Antibody Fv variants against a HigA2-like helix-turn-helix protein

The target was a HigA2-like helix-turn-helix domain-containing protein from Cyanobacteriota: MTQEPVFEESSGNVFADLGLEDASELFMRGKIGIQVLRLLSQRNLKQREISELLGIPQPEVSHLMKGEFQRFSEGKLLIFLKRLDTEINLHLRPRHASGQSAETVISL

The starting antibody Fv, with each chain numbered sequentially, was: VH: QVQLVQSGAEVKKPGASVKVSCKAFGYTFTDYAIHWVRQAPGQGLEWVGWIDISRGSTNYAQKFQGRVTMTRDTSISTAYMELSRLRSDDTAVYYCARGGSVFIVFDIWGQGTMVTVSS VL: DIQMTQSPSSVSASVGDRVTIACRASESVSFFLNWYQQRPGKAPQLLIYAADMLHSGVPSRFSGSGSGTDFTLTINSLQPEDFATYYCQQANDEKLTFGGGTKLEIK

A model of the two together, with the target as the first chain:
């Protein structure tokens, strides 16, 4: 939960905007991406059908299906989850005074 | 052909440091992470940590925090793991592994580097 | 850290048998569970990711199932090359952890 909404297009990285460390951000991107792949595999779709469903060109579908998630922002991956009819829950907790990272949980 | 090739076996005394290298071939090195996993003789697999090659960001298992440093040199497609203040129970085969499509799945593994720590 | 417990620690079986290996997490890991095969003297190899997703090139006699805390690897019609040690690995928490392994031996 952010203090104030700041309209910024520069990042496209919702976890960086929330102050997550680079390593934790990459880990969360991996989890979101694997859920996208898993949900797509359950639907047995051709690449053109995936392109229409997700609203991205077929070359980008090819990158996604290879798991090249570094080509997609976390926000974009979350939009893909939404188009796959997935409920997204974010659970935020305060950081400790020692600088330890807060836990962020993404669930269906 | 995609592969990871590691440096040769090392024999060290307690208290020393070791630096193992892992050279990547056949893929864009900066697009992936490198994980380090070790295996003591006759034992199971133990995750040591990982490095994101693009940014150099690291995440270490708590057991190794303060003793391990992971680095990379993108100009030669090589990742490194350095473990300091070695103890006899650090004797193990050390593997590097590519964090595959989602950074958290190890799809390509190096051949392993035996590190022996003995007096 | 999330503890991963595999059972059995070893199993003896014959070619053609069906073998089931269990992996239990100390807390929910959702579906973020991977399986690896390690043949003697070799590096591990990925078999299954995300609980039930077969890695490219892995024979269909391998399958995975489960979610949350309880997971199963099943090998149908065991082949000579399947005698190896199998490890589960959770990826729900960023401090990744492996199970202790299950050694599958020829009877």
């Amino acid at each position: 939960m952010t203090q104030e909404p700041v309209f910024e297009e520069s990042s496209g990285n919702v976890f960086a905007d929330l102050g997550l460390e680079d390593a934790s951000e990459l880990f969360m991107r991996g989890k979101i991406g694997i859920q996208v792949l898993r949900l797509l595999s359950q639907r047995n779709l051709k690449q053109r059908e995936i392109s229409e469903l997700l609203g991205i060109p077929q070359p980008e579908v090819s990158h996604l299906m290879k798991g090249e998630f570094q080509r997609f922002s976390e926000g974009k991956l979350l939009i893909f989850l939404k188009r796959l009819d997935t409920e997204i829950n974010l659970h935020l907790r305060p950081r400790h005074a020692s600088g330890q990272s807060a836990e962020t949980v993404i669930s269906l | 052909q995609v592969q990871l090739v590691q440096s040769g076996a090392e024999v060290k005394k307690p208290g020393a440091s070791v630096k193992v290298s892992c050279k990547a071939f056949g893929y864009t090195f900066t697009d992936y992470a490198i994980h380090w996993v070790r295996q003591a003789p006759g034992q199971g697999l133990e995750w040591v940590g990982w490095i994101d090659i693009s940014r150099g960001s690291t995440n270490y298992a708590q057991k190794f925090q303060g003793r391990v440093t992971m680095t990379r040199d993108t100009s030669i497609s090589t990742a490194y793991m350095e473990l300091s203040r070695l103890r006899s129970d650090d004797t193990a085969v050390y593997y590097c592994a590519r964090g595959g499509s989602v950074f958290i799945v190890f799809d390509i593994w190096g051949q392993g580097t035996m590190v022996t720590v003995s007096s | 850290d999330i503890q991963m417990t595999q059972s059995p620690s070893s199993v003896s079986a014959s070619v053609g048998d069906r073998v089931t290996i269990a992996c239990r997490a100390s807390e929910s890991v959702s579906f973020f569970l991977n399986w690896y095969q390690q043949r003697p003297g070799k590096a591990p190899q990925l078999l299954i990711y995300a609980a039930d997703m077969l890695h490219s090139g892995v024979p269909s006699r391998f399958s995975g199932s489960g979610s949350g805390t309880d997971f199963t690897l099943t090998i149908n019609s065991l082949q000579p090359e399947d005698f190896a040690t199998y490890y589960c690995q959770q990826a729900n928490d960023e401090k990744l952890t492996f199970g202790g392994g299950t050694k599958l031996e020829i009877k």

All structures and binding outcomes described here were computed, and none has been checked by experiment.

The light-chain L96F variant ranked better than the starting design. The leucine in CDR-L3 had only grazed target F27, whereas phenylalanine rested against it, probably because the larger ring could reach this hydrophobic residue. Elsewhere, heavy-chain F103 gained contact with target L26, and heavy-chain S57 lost a hydrogen bond to target D22. The edit was carried forward.

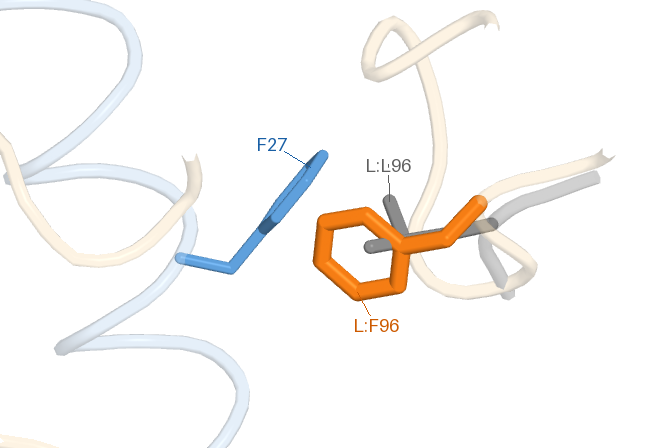
Light-chain L96F beside target F27, with the old side chain in gray, the new one in orange and the target in blue. The close-ups each come from a single predicted structure, whose polar contacts are dashed; the description keeps to bonds found in a majority of the models.

Light-chain M53L, in CDR-L2, left predicted affinity about the same as in the best design so far. Both side chains lay against target R38, suggesting that either could cover the nonpolar part of the arginine. A backbone hydrogen bond appeared between heavy-chain V102 and target G67 without evident benefit, and methionine was retained.

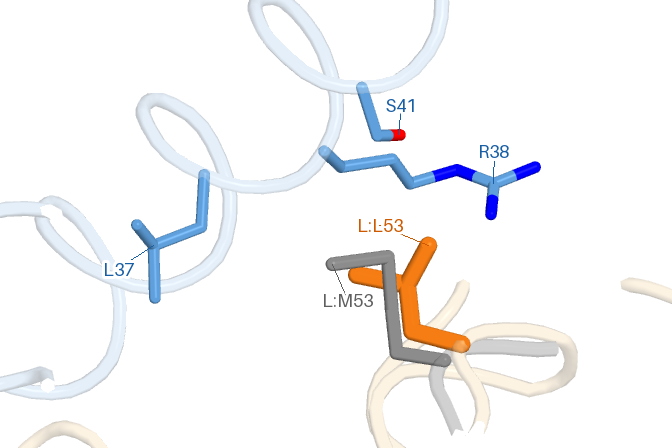
Light-chain M53L with target L37, R38 and S41.

Heavy-chain S101M was predicted to improve binding. The small serine in CDR-H3 had scarcely reached target K66 and G67, while methionine settled against target I34, G67 and F69. Its long, flexible, nonpolar side chain plausibly suited this hydrophobic patch. Other contacts shifted too: heavy-chain W50 moved from target L26 and F27 to A23, heavy-chain V102 met target L26, and heavy-chain R55 lost its salt bridge to target E25. This variant became the best design so far.

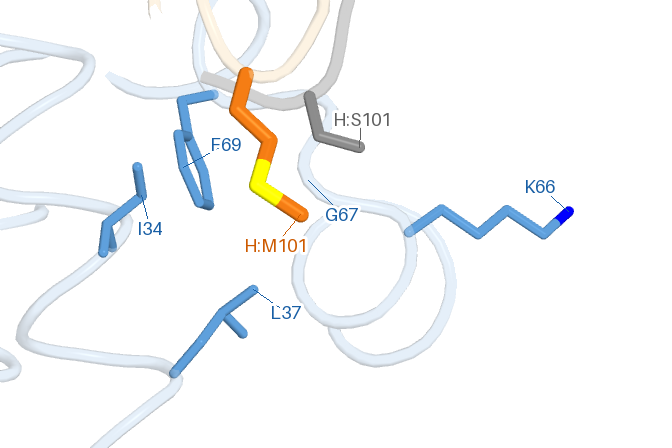
Heavy-chain S101M with target I34, L37, K66, G67 and F69.

Combining heavy-chain W50V+R55H with light-chain F31Y+A50W made predicted affinity fall sharply. In CDR-H2, V50 had no stable contact to replace that of the tryptophan with target A23, and H55 stayed against target D22 without the salt bridge, as expected of a mostly neutral histidine. In CDR-L1, Y31 kept target R38 but lost I34 and Q35. The new tryptophan in CDR-L2 reached target I34 and formed a backbone hydrogen bond with R38. Light-chain D52 gained a salt bridge to that arginine, but light-chain M53 lost target R38 and S41, perhaps displaced by the added bulk. No single edit could be blamed, and none was kept.

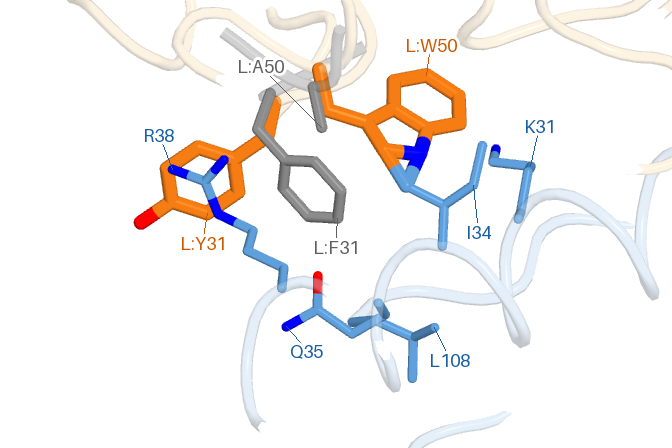
Light-chain F31Y+A50W with target K31, I34, Q35 and R38.

The variant carrying heavy-chain D52W+I104Y and light-chain M53D+N92Q ranked far worse than the best design so far. In CDR-H3, I104 had spanned target F27, G30 and I34, but tyrosine held only I34. Light-chain M53 had covered target L37, R38 and S41, whereas the short, charged aspartate made no lasting contact despite the nearby arginine. Heavy-chain D31 also lost target Q70. By contrast, heavy-chain W52 in CDR-H2 made fuller contact with target L26, and light-chain Q92 preserved the hydrogen bonding to target K31. Lost nonpolar contact was a likely cause, although the edits were not separated. All were discarded.

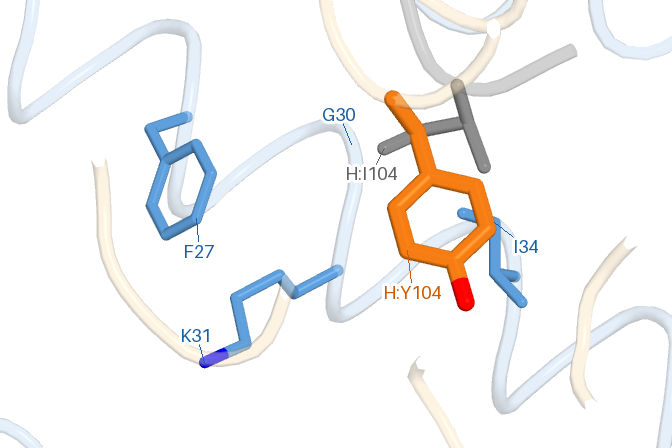
Heavy-chain I104Y with target F27, G30, K31 and I34.

Heavy-chain V102G had no clear effect on predicted binding. The valine in CDR-H3 had leaned on target L26, F69 and Q70, while glycine only skimmed L26, F27, G30 and F69. Heavy-chain R55 regained its salt bridge to target E25 and heavy-chain M101 reached target L37, which may have offset the missing side chain. The variant was not adopted.

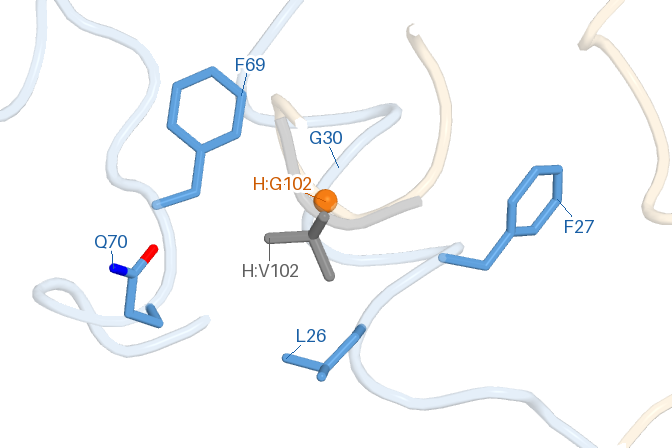
Heavy-chain V102G with target L26, F27, G30, F69 and Q70.

With heavy-chain M101E+V102L and light-chain M53I+A91S, the antibody was predicted to bind more weakly. Heavy-chain E101 lay against target G67 and E68 and hydrogen-bonded to the backbone of F69 and Q70, but gave up the methionine's nonpolar contacts with I34 and F69. Heavy-chain L102 covered target G33, I34 and F69 while leaving L26 and Q70. Light-chain I53 kept only target L37, and light-chain S91 in CDR-L3 remained marginal. The cost of burying a charge and the reduced coverage of target R38 and S41 were both possible explanations. These edits were dropped.

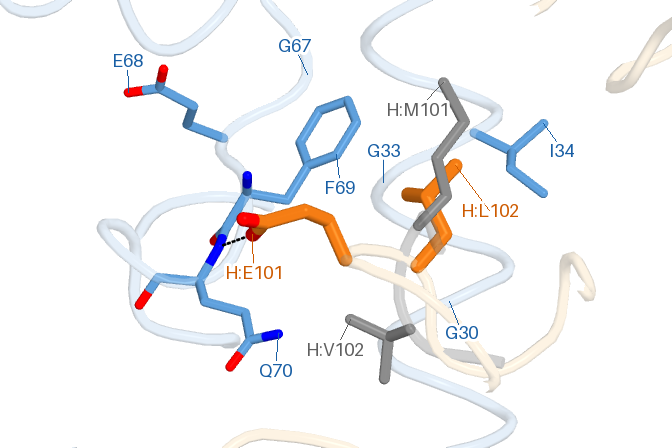
Heavy-chain M101E+V102L with target G33, I34, G67, E68, F69 and Q70.

Heavy-chain V102G+F103G together with light-chain F32W+E94L was predicted to stabilize the complex. The CDR-H3 glycines made only glancing contacts around target L26. Light-chain W32 in CDR-L1 still met target K31 and I34, and light-chain L94 in CDR-L3 put a nonpolar side chain against target F27 in place of a charged one. New contacts joined heavy-chain W50 to target L26, heavy-chain I104 to target K31, and light-chain framework Y49 to target I34. Heavy-chain W50 left target A23, and heavy-chain R55 lost its salt bridge to target D22. A slimmer, more flexible loop may have let its neighbors settle closer, and leucine may have suited the aromatic ring better, but the gain belonged to the set. It was carried forward whole.

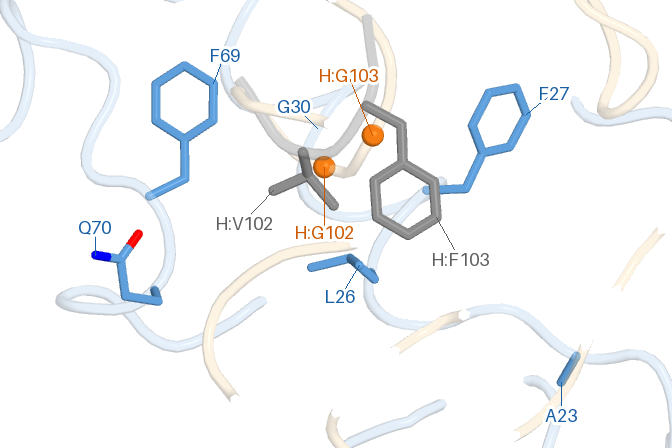
Heavy-chain V102G+F103G with target A23, L26, F27, G30, F69 and Q70.

The light-chain reversion W32F ranked about level with the new best design so far. Either ring contacted target K31 and I34. Light-chain F31 gained target I34 as light-chain Y49 lost it, and light-chain N92 added a hydrogen bond to target K31. Tryptophan thus seemed unnecessary for the preceding gain, though it stayed in the design.

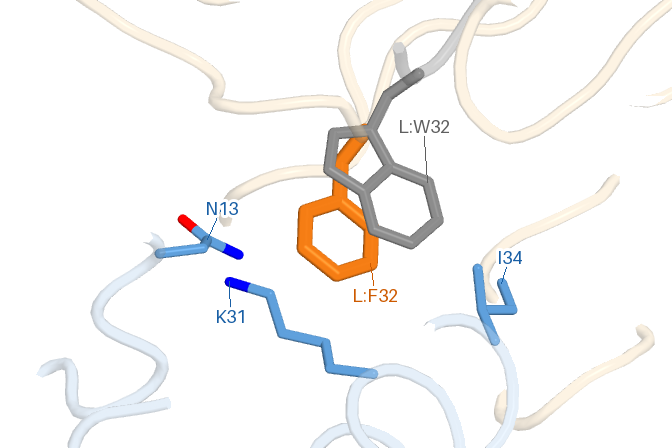
Light-chain W32F with target N13, K31 and I34.

Light-chain A91S, tested alone, left predicted affinity essentially unchanged. Like alanine, serine only brushed target F27 and K31, and its hydroxyl made no hydrogen bond to the target. Alanine was kept.

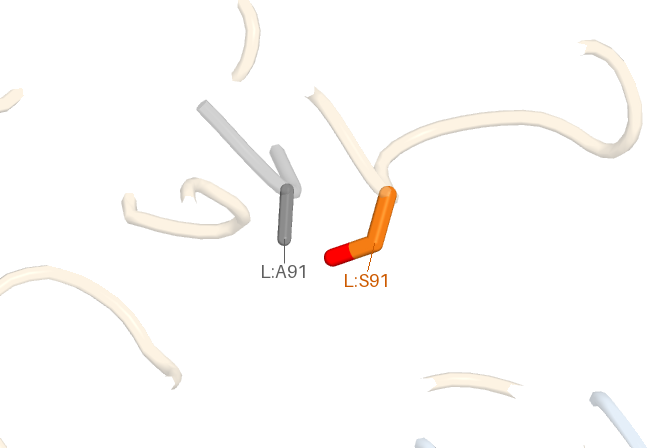
Close-up of light-chain A91S.

Heavy-chain D31N, in CDR-H1, was predicted neither to improve nor to impair binding. The similarly shaped amide maintained the contact with target Q70, suggesting that the negative charge mattered little. The edit was not retained.

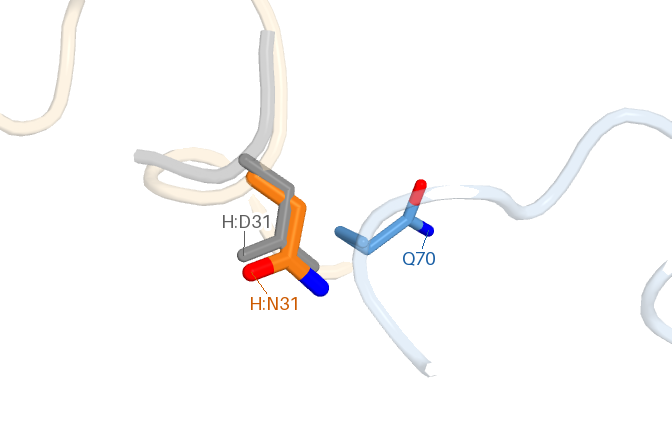
Heavy-chain D31N with target Q70.

The light-chain N92E variant ranked about the same as the best design so far. This CDR-L3 residue kept its backbone hydrogen bond with target K31 and added a salt bridge to the same lysine. Such a pair can yield little net benefit, since both charges must shed some water to form it, and that may have applied here. Asparagine remained.

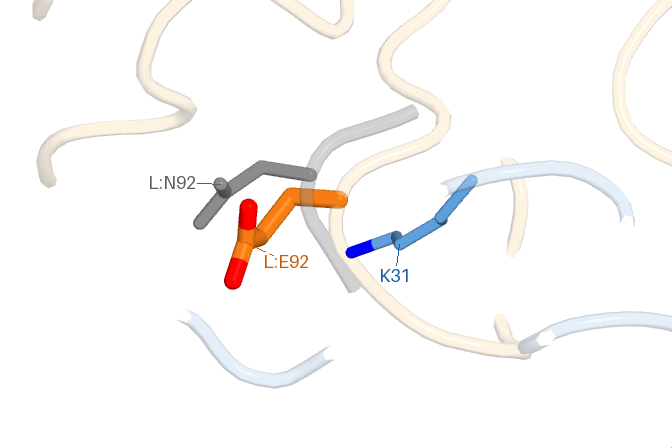
Light-chain N92E with target K31.

Light-chain N92L made no appreciable difference to predicted binding. The backbone hydrogen bond with target K31 survived again, consistent with an interaction that did not need a polar side chain. Heavy-chain W50 shifted from target L26 to F27, while heavy-chain I104 lost that phenylalanine. The edit was set aside.

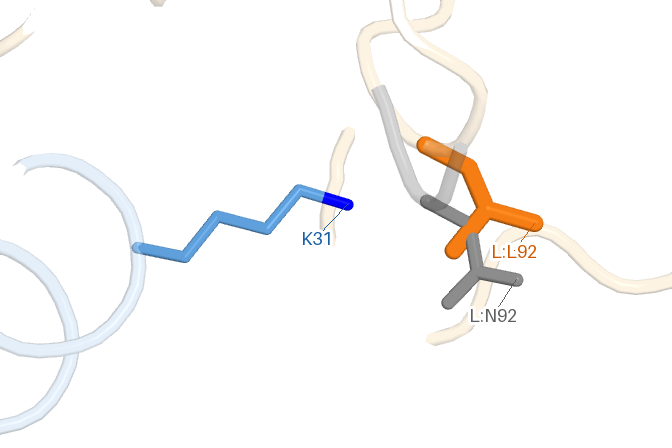
Light-chain N92L with target K31.

With heavy-chain I104L, predicted affinity held steady. Leucine covered target F27, G30, K31 and I34 just as isoleucine had, so the site appeared to accept either branching pattern in an aliphatic side chain of this size. Isoleucine was kept.

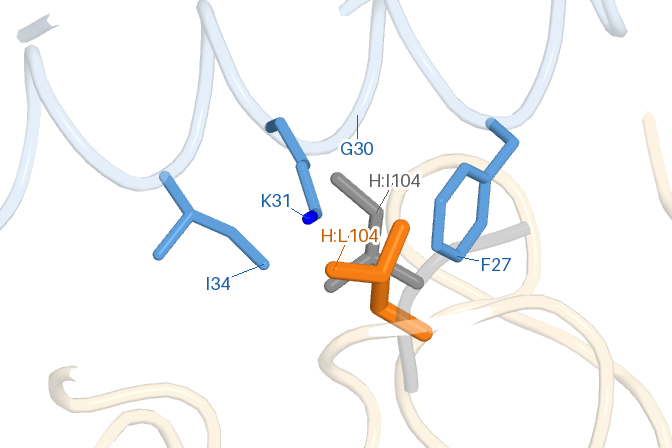
Heavy-chain I104L with target F27, G30, K31 and I34.

Heavy-chain S54K, in CDR-H2, ranked on a par with the best design so far. Neither residue made a persistent contact with the target, which probably explained why the added length and charge had so little effect. The edit was not adopted.

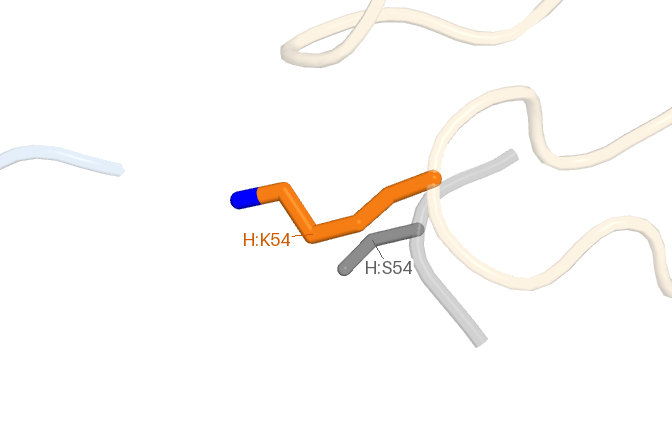
Close-up of heavy-chain S54K.

The best design overall carried heavy-chain S101M+V102G+F103G and light-chain F32W+E94L+L96F. It ranked far better than the starting design, and its interface was predicted with confidence. Its sequence was: VH: QVQLVQSGAEVKKPGASVKVSCKAFGYTFTDYAIHWVRQAPGQGLEWVGWIDISRGSTNYAQKFQGRVTMTRDTSISTAYMELSRLRSDDTAVYYCARGGMGGIVFDIWGQGTMVTVSS VL: DIQMTQSPSSVSASVGDRVTIACRASESVSFWLNWYQQRPGKAPQLLIYAADMLHSGVPSRFSGSGSGTDFTLTINSLQPEDFATYYCQQANDLKFTFGGGTKLEIK

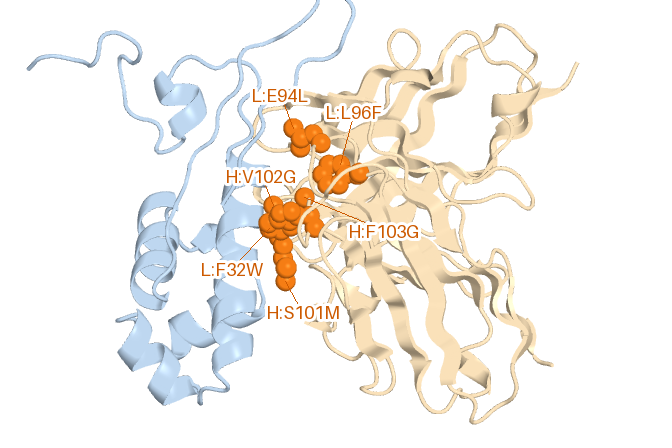
The final complex, with the target in pale blue, the antibody in pale orange and the side chains that differ from the start as orange spheres.

Taken together, the predictions favored nonpolar coverage of the target's helical surface around F27 and I34, extending to F69. The clearest support, from single edits, was for an aromatic ring at light-chain 96 against target F27 and a long nonpolar side chain at heavy-chain 101 against target I34, G67 and F69. The interface also rested on isoleucine or leucine at heavy-chain 104, phenylalanine or tryptophan at light-chain 32, and methionine or leucine at light-chain 53. Heavy-chain W50 covered target L26, and light-chain F31 covered target Q35 and R38. Glycines at heavy-chain 102 and 103 and leucine at light-chain 94 were favored as part of a combination. Light-chain 92 kept its backbone hydrogen bond to target K31 with every side chain tried.

The predictions gave no reward for added charge at light-chain 92 or heavy-chain 54. They argued against acidic residues at heavy-chain 101 or light-chain 53, tyrosine at heavy-chain 104, extra bulk at light-chain 50 and a smaller residue at heavy-chain 50, although each of these was tested only alongside other edits.